Scientist: The target is Response regulator B from Actinomycetes, possibly a single domain of it: MTRVLVVDDEPQIVRALRINLAARGYEVVTATTGAGALRAAAETRPDVVVLDLGLPDLDGVDVLAGIRGWLSVPVIVLSARTDSADKVGALDAGADDT

The starting design is a 90-residue minibinder: SLLEELRRRYPRYFESVRERRREKKIGGRVERILEFTLVAKSGEPFTIYLEWEAENDEEPSEEALEIAFVAMMVRGRRYYRRLEEEARRQ

This is the structural model for those sequences.
């Protein structure tokens, strides 16, 4: 069973994602903070991560970098930004230890 | 396809969905990025990035794409609903 870690601090979003993903046969683990997401990534080793960058406690780019320390799985980043490659560049800079 | 399904399901909310593909090298590993841009009929574009490490495959899995589709629809609708609520409160 494919496990999806959903990281978003809006309860309505988390509920909607859980319901819709579970209906499609996915196991859903949720976190509402950046710190919670890092713990969940280490503890549950999800197969896919859905990450909202607008977290209350940590910069979403730093959360992505921390997740990449544990996992090399697909990460779906949610953003209301309209920028193109430069925003992804900032995310990639957070994912590498060199 | 995921893009065709998205257009079929939500034609009255979004004028178009644009897909763009890019690659980056990070420390000798190749990371692929699939960018989905949702263009709303009455609002600003909303963008979702699907990022995955290109180990053995050039494409993300069907599961990753399906999950991205669900995330895009759930988050996109919430984003635009919030903009409408803020506009009415002014």
């Amino acid at each position: 069973m494919t496990r999806v870690l959903v990281v978003d601090d809006e309860p309505q979003i988390v509920r909607a994602l859980r319901i819709n993903l579970a209906a499609r046969g996915y196991e859903v683990v949720t976190a509402t903070t950046g710190a919670g997401a890092l713990r969940a990534a280490a503890e549950t080793r999800p197969d896919v991560v859905v990450l909202d960058l607008g977290l209350p406690d940590l910069d979403g780019v730093d959360v992505l970098a921390g997740i990449r320390g544990w996992l090399s799985v697909p990460v779906i980043v949610l953003s209301a930004r309209t920028d193109s490659a430069d925003k992804v560049g900032a995310l990639d800079a957070g994912a590498d230890d060199t | 396809s995921l893009l065709e399904e998205l257009r079929r399901r939500y034609p009255r909310y979004f004028e178009s969905v644009r897909e763009r593909r890019r690659e980056k090298k990070i420390g000798g590993r190749v990371e692929r990025i699939l960018e989905f841009t949702l263009v709303a009929k009455s609002g600003e574009p909303f963008t979702i990035y699907l990022e995955w490490e290109a180990e053995n495959d050039e494409e993300p899995s069907e599961e990753a794409l399906e999950i991205a589709f669900v995330a895009m629809m759930v988050r996109g609708r919430r984003y635009y609903r919030r903009l409408e609520e803020e506009a009415r409160r002014q």

Where do they meet?

Colleague: The binder's third strand pairs with the target strand spanning Val75 to Ser79, while its second helix covers a hydrophobic patch including target Leu17, Leu21 and Ile76. Every structure, gain and loss here is computed rather than measured.

Scientist: Each design mutates the best binder so far, the parent. What does T47V/Y49E/R75V do?

Colleague: Predicted affinity rises, and this becomes the parent. Binder positions 47 and 49 keep their strand pairing, which uses backbone atoms. On the helix, Val75 gives up arginine's salt bridge to target Asp52 and only grazes target Leu78. Removing a bulky charge from hydrophobic surroundings may help, but no new contact explains the gain.

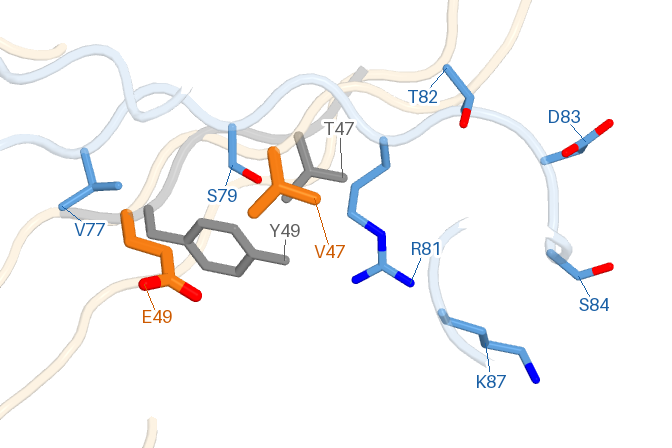
Y49E and T47V near target Val77 and Ser79, with old side chains gray, new ones orange and target residues blue. Only one of the repeated predictions is pictured each time, with dashes for its possible hydrogen bonds; the description keeps to bonds found in a majority of the models.

Scientist: And I48W/E53S/M73Y/V75W?

Colleague: That is a poorer predicted binder. Both tryptophans touch target Leu78, but binder position 73 leaves target Asn20 and the pose shifts. The large rings may crowd the interface.

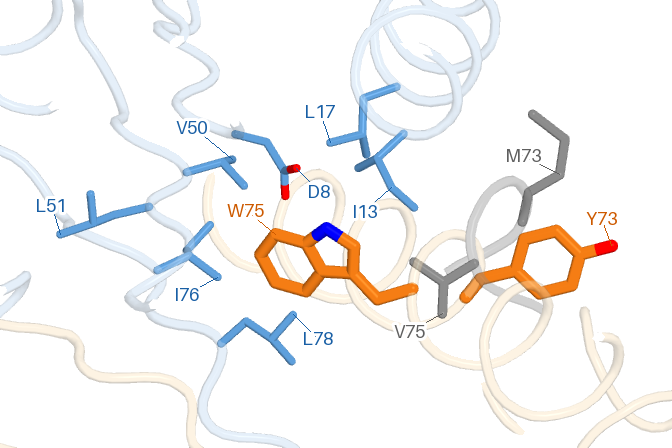
V75W and M73Y, with target Ile13, Val50 and Leu78.

Scientist: What about E44L/E63Q/V74F?

Colleague: The modelled interaction gets weaker. Binder Leu44 and Gln63 keep the old partners, and Phe74 adds target Asn20 to Ala16 and Leu17, so the contacts leave the decline unexplained.

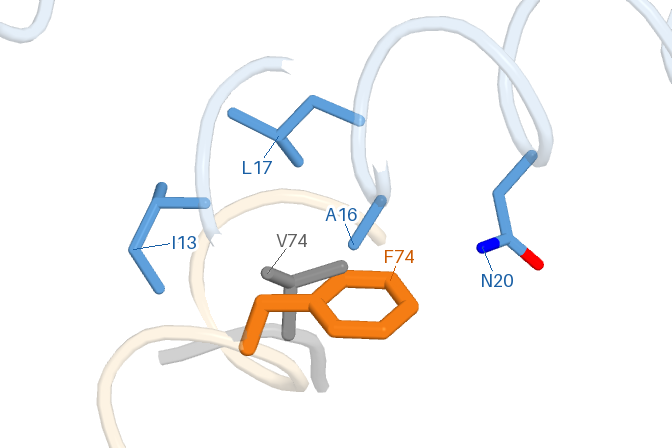
V74F beside target Ala16, Leu17 and Asn20.

Scientist: How does E49R/E51M fare?

Colleague: It is predicted to be beneficial, and both third-strand mutations carry forward. Beyond the existing backbone pairing, Arg49 forms a salt bridge with target Asp92, hydrogen-bonds to Ser79 and lies against Leu91. Binder Met51 reaches target Leu64, a natural partner for a nonpolar chain. The binder's first strand also engages the target's tail, Arg20 with Asp97 and Arg21 with Thr98. Either mutation, or both, could be responsible.

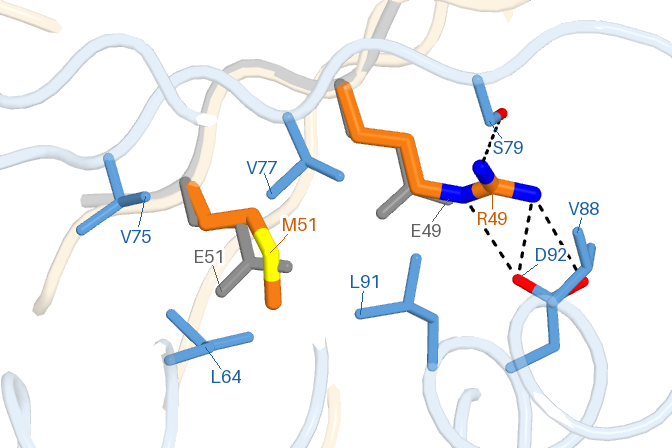
E49R and E51M, with target Leu64, Ser79, Leu91 and Asp92.

Scientist: What happens with E31A/V47L/V74P?

Colleague: Predicted affinity falls sharply. Ala31, on the binder's second strand, cannot keep the salt bridge to target Arg68. Pro74 still meets target Ala16 and Leu17, but proline lacks a backbone amide hydrogen and probably distorts the helix.

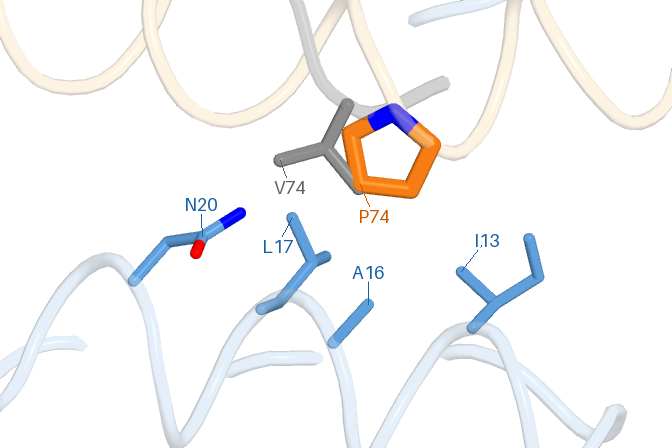
V74P facing target Ala16, Leu17 and Asn20.

Scientist: And I33Y/V47Q/E63I?

Colleague: It is much less likely to bind, by the model. Ile63 stays against target Tyr26 but loses glutamate's hydrogen bond to Thr2. Binder Gln47 preserves the backbone pairing, Tyr33 finds no lasting partner, and several tail contacts disappear.

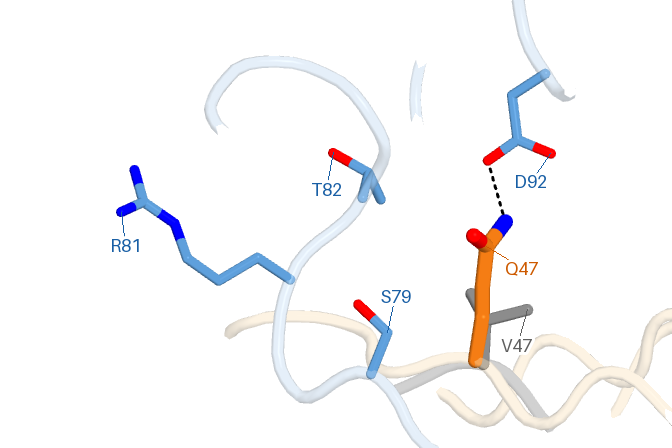
V47Q near target Ser79 and Arg81.

Scientist: What does R20Q/L50M/E63A give?

Colleague: A much weaker modelled interaction. Neutral Gln20 loses the salt bridge to target Asp97, while Ala63 loses target Thr2 and scarcely reaches Tyr26. Met50 covers target Ile76 as leucine does, so the missing polar contacts seem the likelier cause.

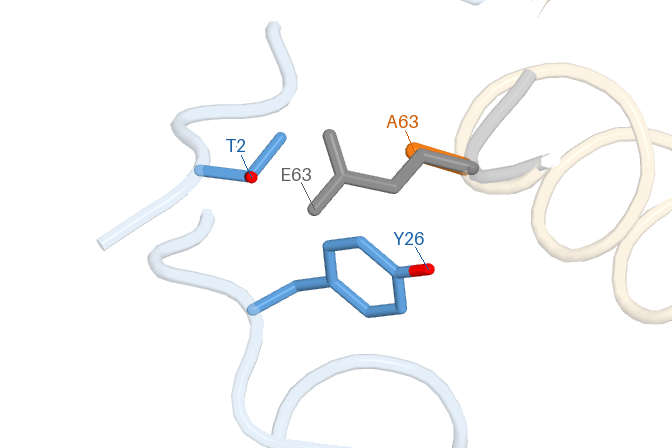
E63A beside target Thr2 and Tyr26.

Scientist: How about E23V/K25E/P60A/I67T?

Colleague: Predicted affinity falls. The binder's helical Ile67 nestles among target Val4, Leu21, Tyr26, Val48 and Ile76; smaller, polar threonine lets go of Val4 and Tyr26. Binder Val23 loses the backbone bond to target Asp96. Positions 25 and 60 have no steady partners before or after.

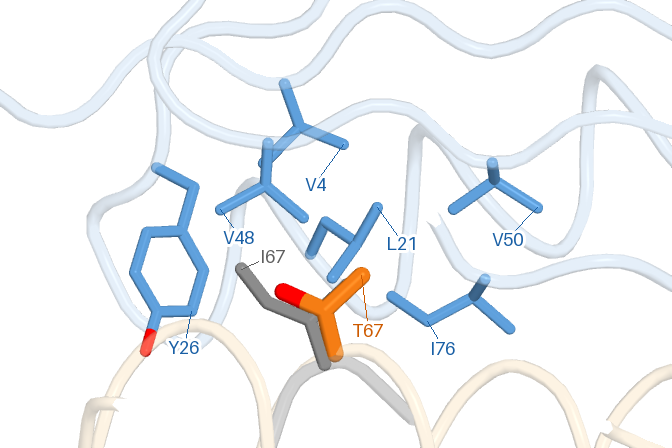
I67T among target Val4, Leu21, Tyr26 and Ile76.

Scientist: And R21N/E23A?

Colleague: The pair is predicted to be strongly deleterious. In the parent, these positions make backbone hydrogen bonds to target Thr98 and Asp96, and both vanish. Asparagine and alanine favor strands relatively weakly, which may loosen the pairing.

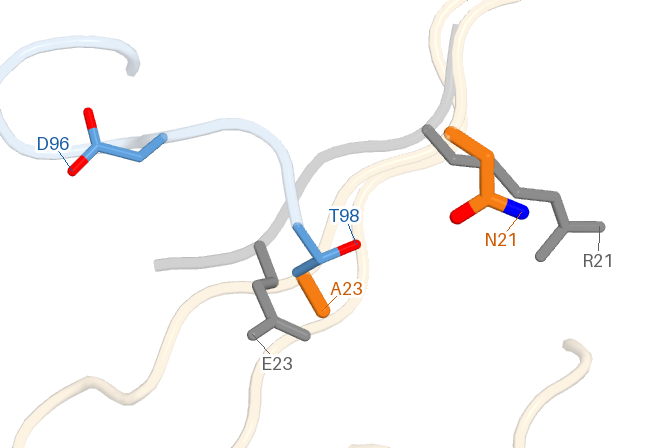
R21N and E23A alongside target Asp96 and Thr98.

Scientist: What comes of R49I/E53G?

Colleague: A poorer predicted binder. Ile49 gains hydrophobic contact with target Val77, Ala85 and Val88 but sacrifices arginine's links to Asp92 and Ser79. Gly53 still only brushes target Ser72, though its flexibility could also cost something.

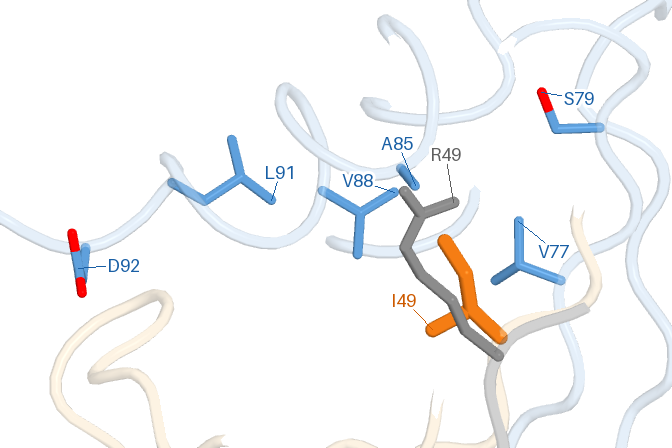
R49I with target Val77, Val88 and Asp92.

Scientist: What about K24L/L50P?

Colleague: Predicted affinity drops steeply. Binder Leu50 rests on target Ile76, whereas proline hardly reaches it and likely disrupts the third strand. Leu24 touches the target's tail but cannot reproduce lysine's hydrogen bonds to the backbone of Leu91 and Ala93.

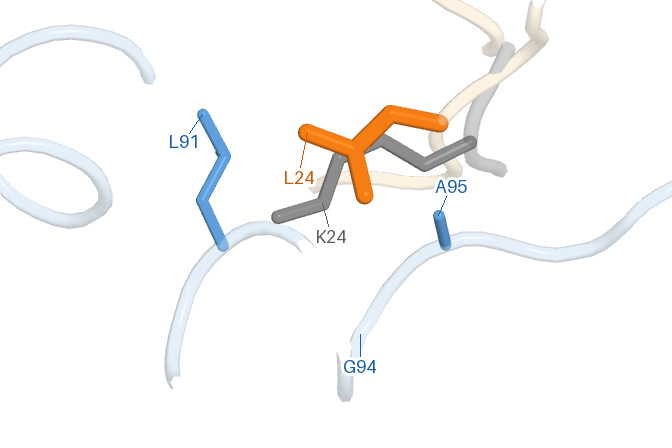
K24L near target Leu91, Gly94 and Ala95, with the old binder overlaid on the new pose.

Scientist: And E44M/I48M/E63Q?

Colleague: By the model, it is less likely to bind. Met44 leaves target Arg81 and several tail contacts go, although Met48 adds target Ile76. Gln63 keeps the hydrogen bond to target Thr2, so that bond evidently needs no charge.

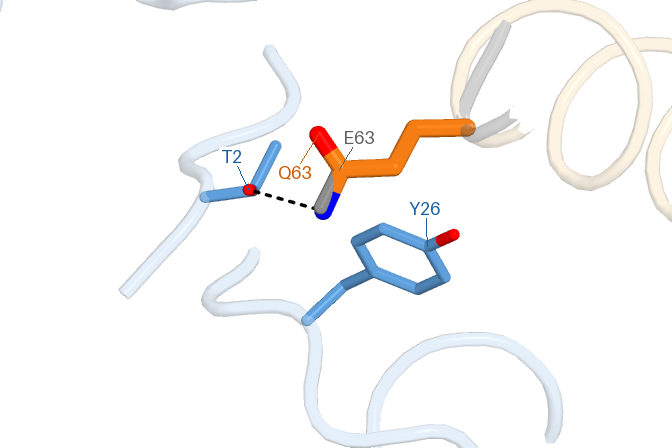
E63Q next to target Thr2 and Tyr26.

Scientist: How does R21Q/K24V/E31D/R82K compare?

Colleague: The modelled interaction weakens. Asp31 preserves the salt bridge to target Arg68, but helical Lys82 loses the one to target Glu10. Binder Gln21 and Val24 both forfeit hydrogen bonds to the tail, so several losses may contribute.

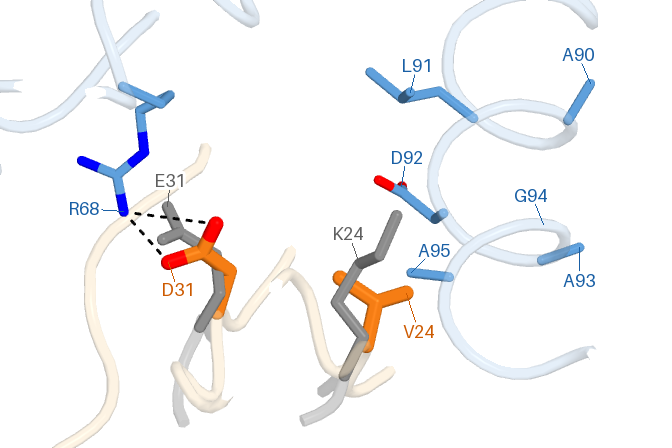
K24V and E31D, with target Arg68, Leu91 and Asp92.

Scientist: What does E31Y/M51V/I67L/A71T do?

Colleague: It makes a far poorer predicted binder. Tyr31 touches target Arg68 without a salt bridge, shorter Val51 misses target Leu64, and Leu67 loses target Ile76, suggesting that shape matters alongside hydrophobicity. Thr71 does settle against target Leu78.

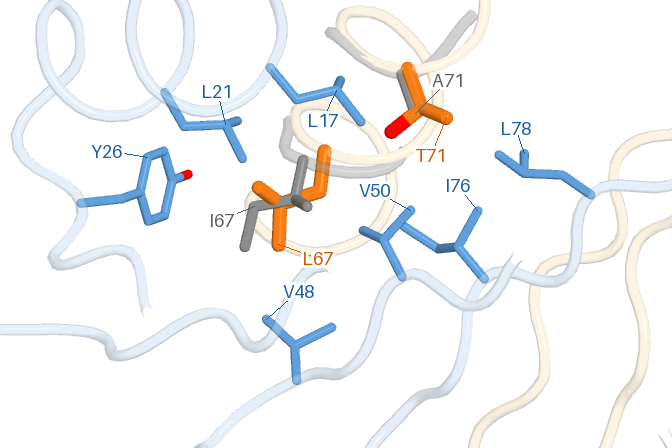
I67L and A71T among target Leu21, Ile76 and Leu78.

Scientist: And R21G/E44R?

Colleague: That is predicted to be deleterious. Flexible Gly21 loses its pairing with target Thr98. Binder Arg44 no longer touches target Arg81, perhaps because like charges repel.

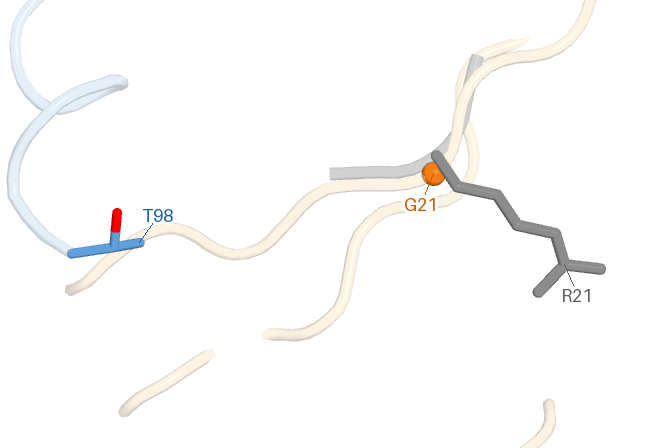
R21G beside target Thr98.

Scientist: What about R20Y/M51I/E63G/V74I?

Colleague: Predicted affinity falls. Binder Tyr20, Ile51 and Gly63 lose target Asp97, Leu64 and Thr2, respectively. Ile74 adds target Ile13, apparently too little to offset a salt bridge, a hydrophobic contact and a hydrogen bond.

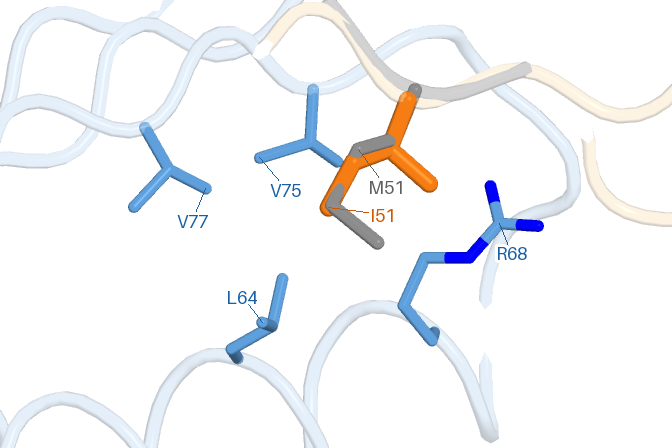
M51I near target Leu64, Arg68 and Val75.

Scientist: And R21T/K24Q/P45K/L50K?

Colleague: The modelled interaction gets much weaker. Lys50 brings a charged side chain against hydrophobic target Ile76, probably at a cost, and Thr21 loses target Thr98. Gln24 shifts its hydrogen bonds to target Ala90 and Leu91, while Lys45 gains a backbone bond to target Arg81.

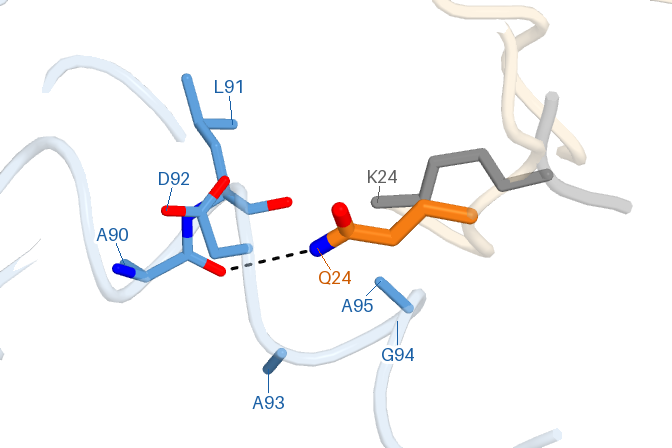
K24Q with target Ala90, Leu91 and Ala93.

Scientist: How does I26F/T37N/E53P/A71V fare?

Colleague: Predicted affinity rises, and these mutations are kept. Binder Ile26 has no steady partner, whereas Phe26 reaches from the first strand to target Val61, Leu64, Ala65 and Arg68. Helical Val71 presses on target Leu17 and Val50, which alanine only skims. Pro53 sits against target Ser72, and binder Asn37 stays out of contact. Fuller hydrophobic packing plausibly explains the gain, though no mutation is isolated.

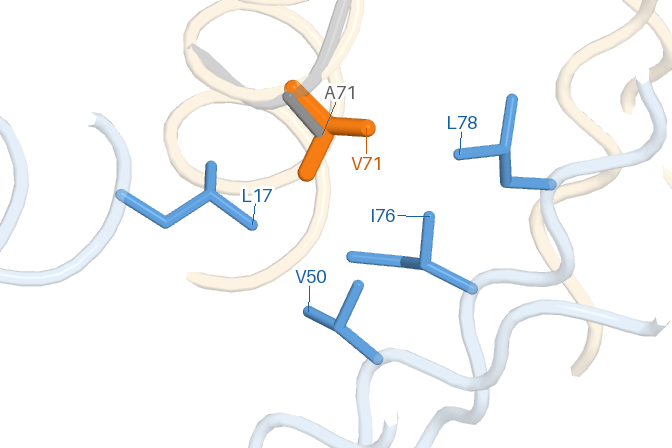
A71V facing target Leu17, Val50 and Leu78.

Scientist: Which design is best overall?

Colleague: That one, a far better predicted binder than the start. It carries I26F/T37N/T47V/Y49R/E51M/E53P/A71V/R75V: SLLEELRRRYPRYFESVRERRREKKFGGRVERILEFNLVAKSGEPFVIRLMWPAENDEEPSEEALEIAFVVMMVVGRRYYRRLEEEARRQ

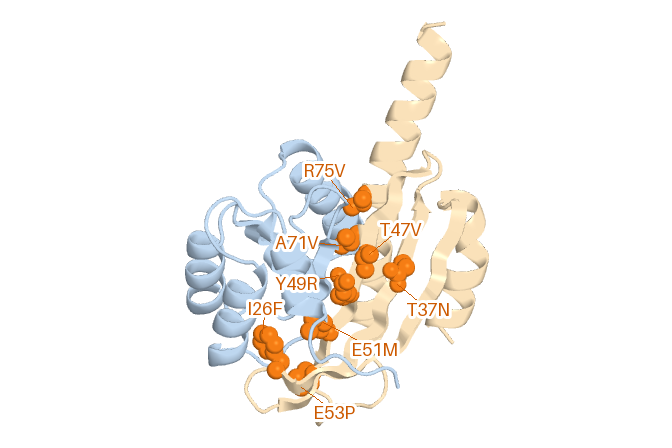
The final complex, with the target pale blue, the binder pale orange and side chains that differ from the start as orange spheres.

Scientist: So what does this target want from a binder?

Colleague: The mutations come in groups, so individual preferences are inferences. The predictions favor two paired binder strands: positions 47 to 51 along the target's strand, and Arg21 and Glu23 along its tail, where contacts are easily lost even after distant mutations.

They also favor well-fitted hydrophobic side chains: binder Phe26 and Met51 on target Leu64, Leu50 and Ile67 on target Ile76, and valines at 71 and 74 on target Leu17. Around these belong polar partners: binder Arg49 for target Asp92, Arg20 for Asp97, Glu31 for Arg68, Glu63 for Thr2, and Lys24 for the tail's backbone.

They argue against proline at binder positions 50 and 74, although it is tolerated at 53, and against a charge at 50, several bulky aromatics added together near target Leu78, and side chains that give up those polar pairings.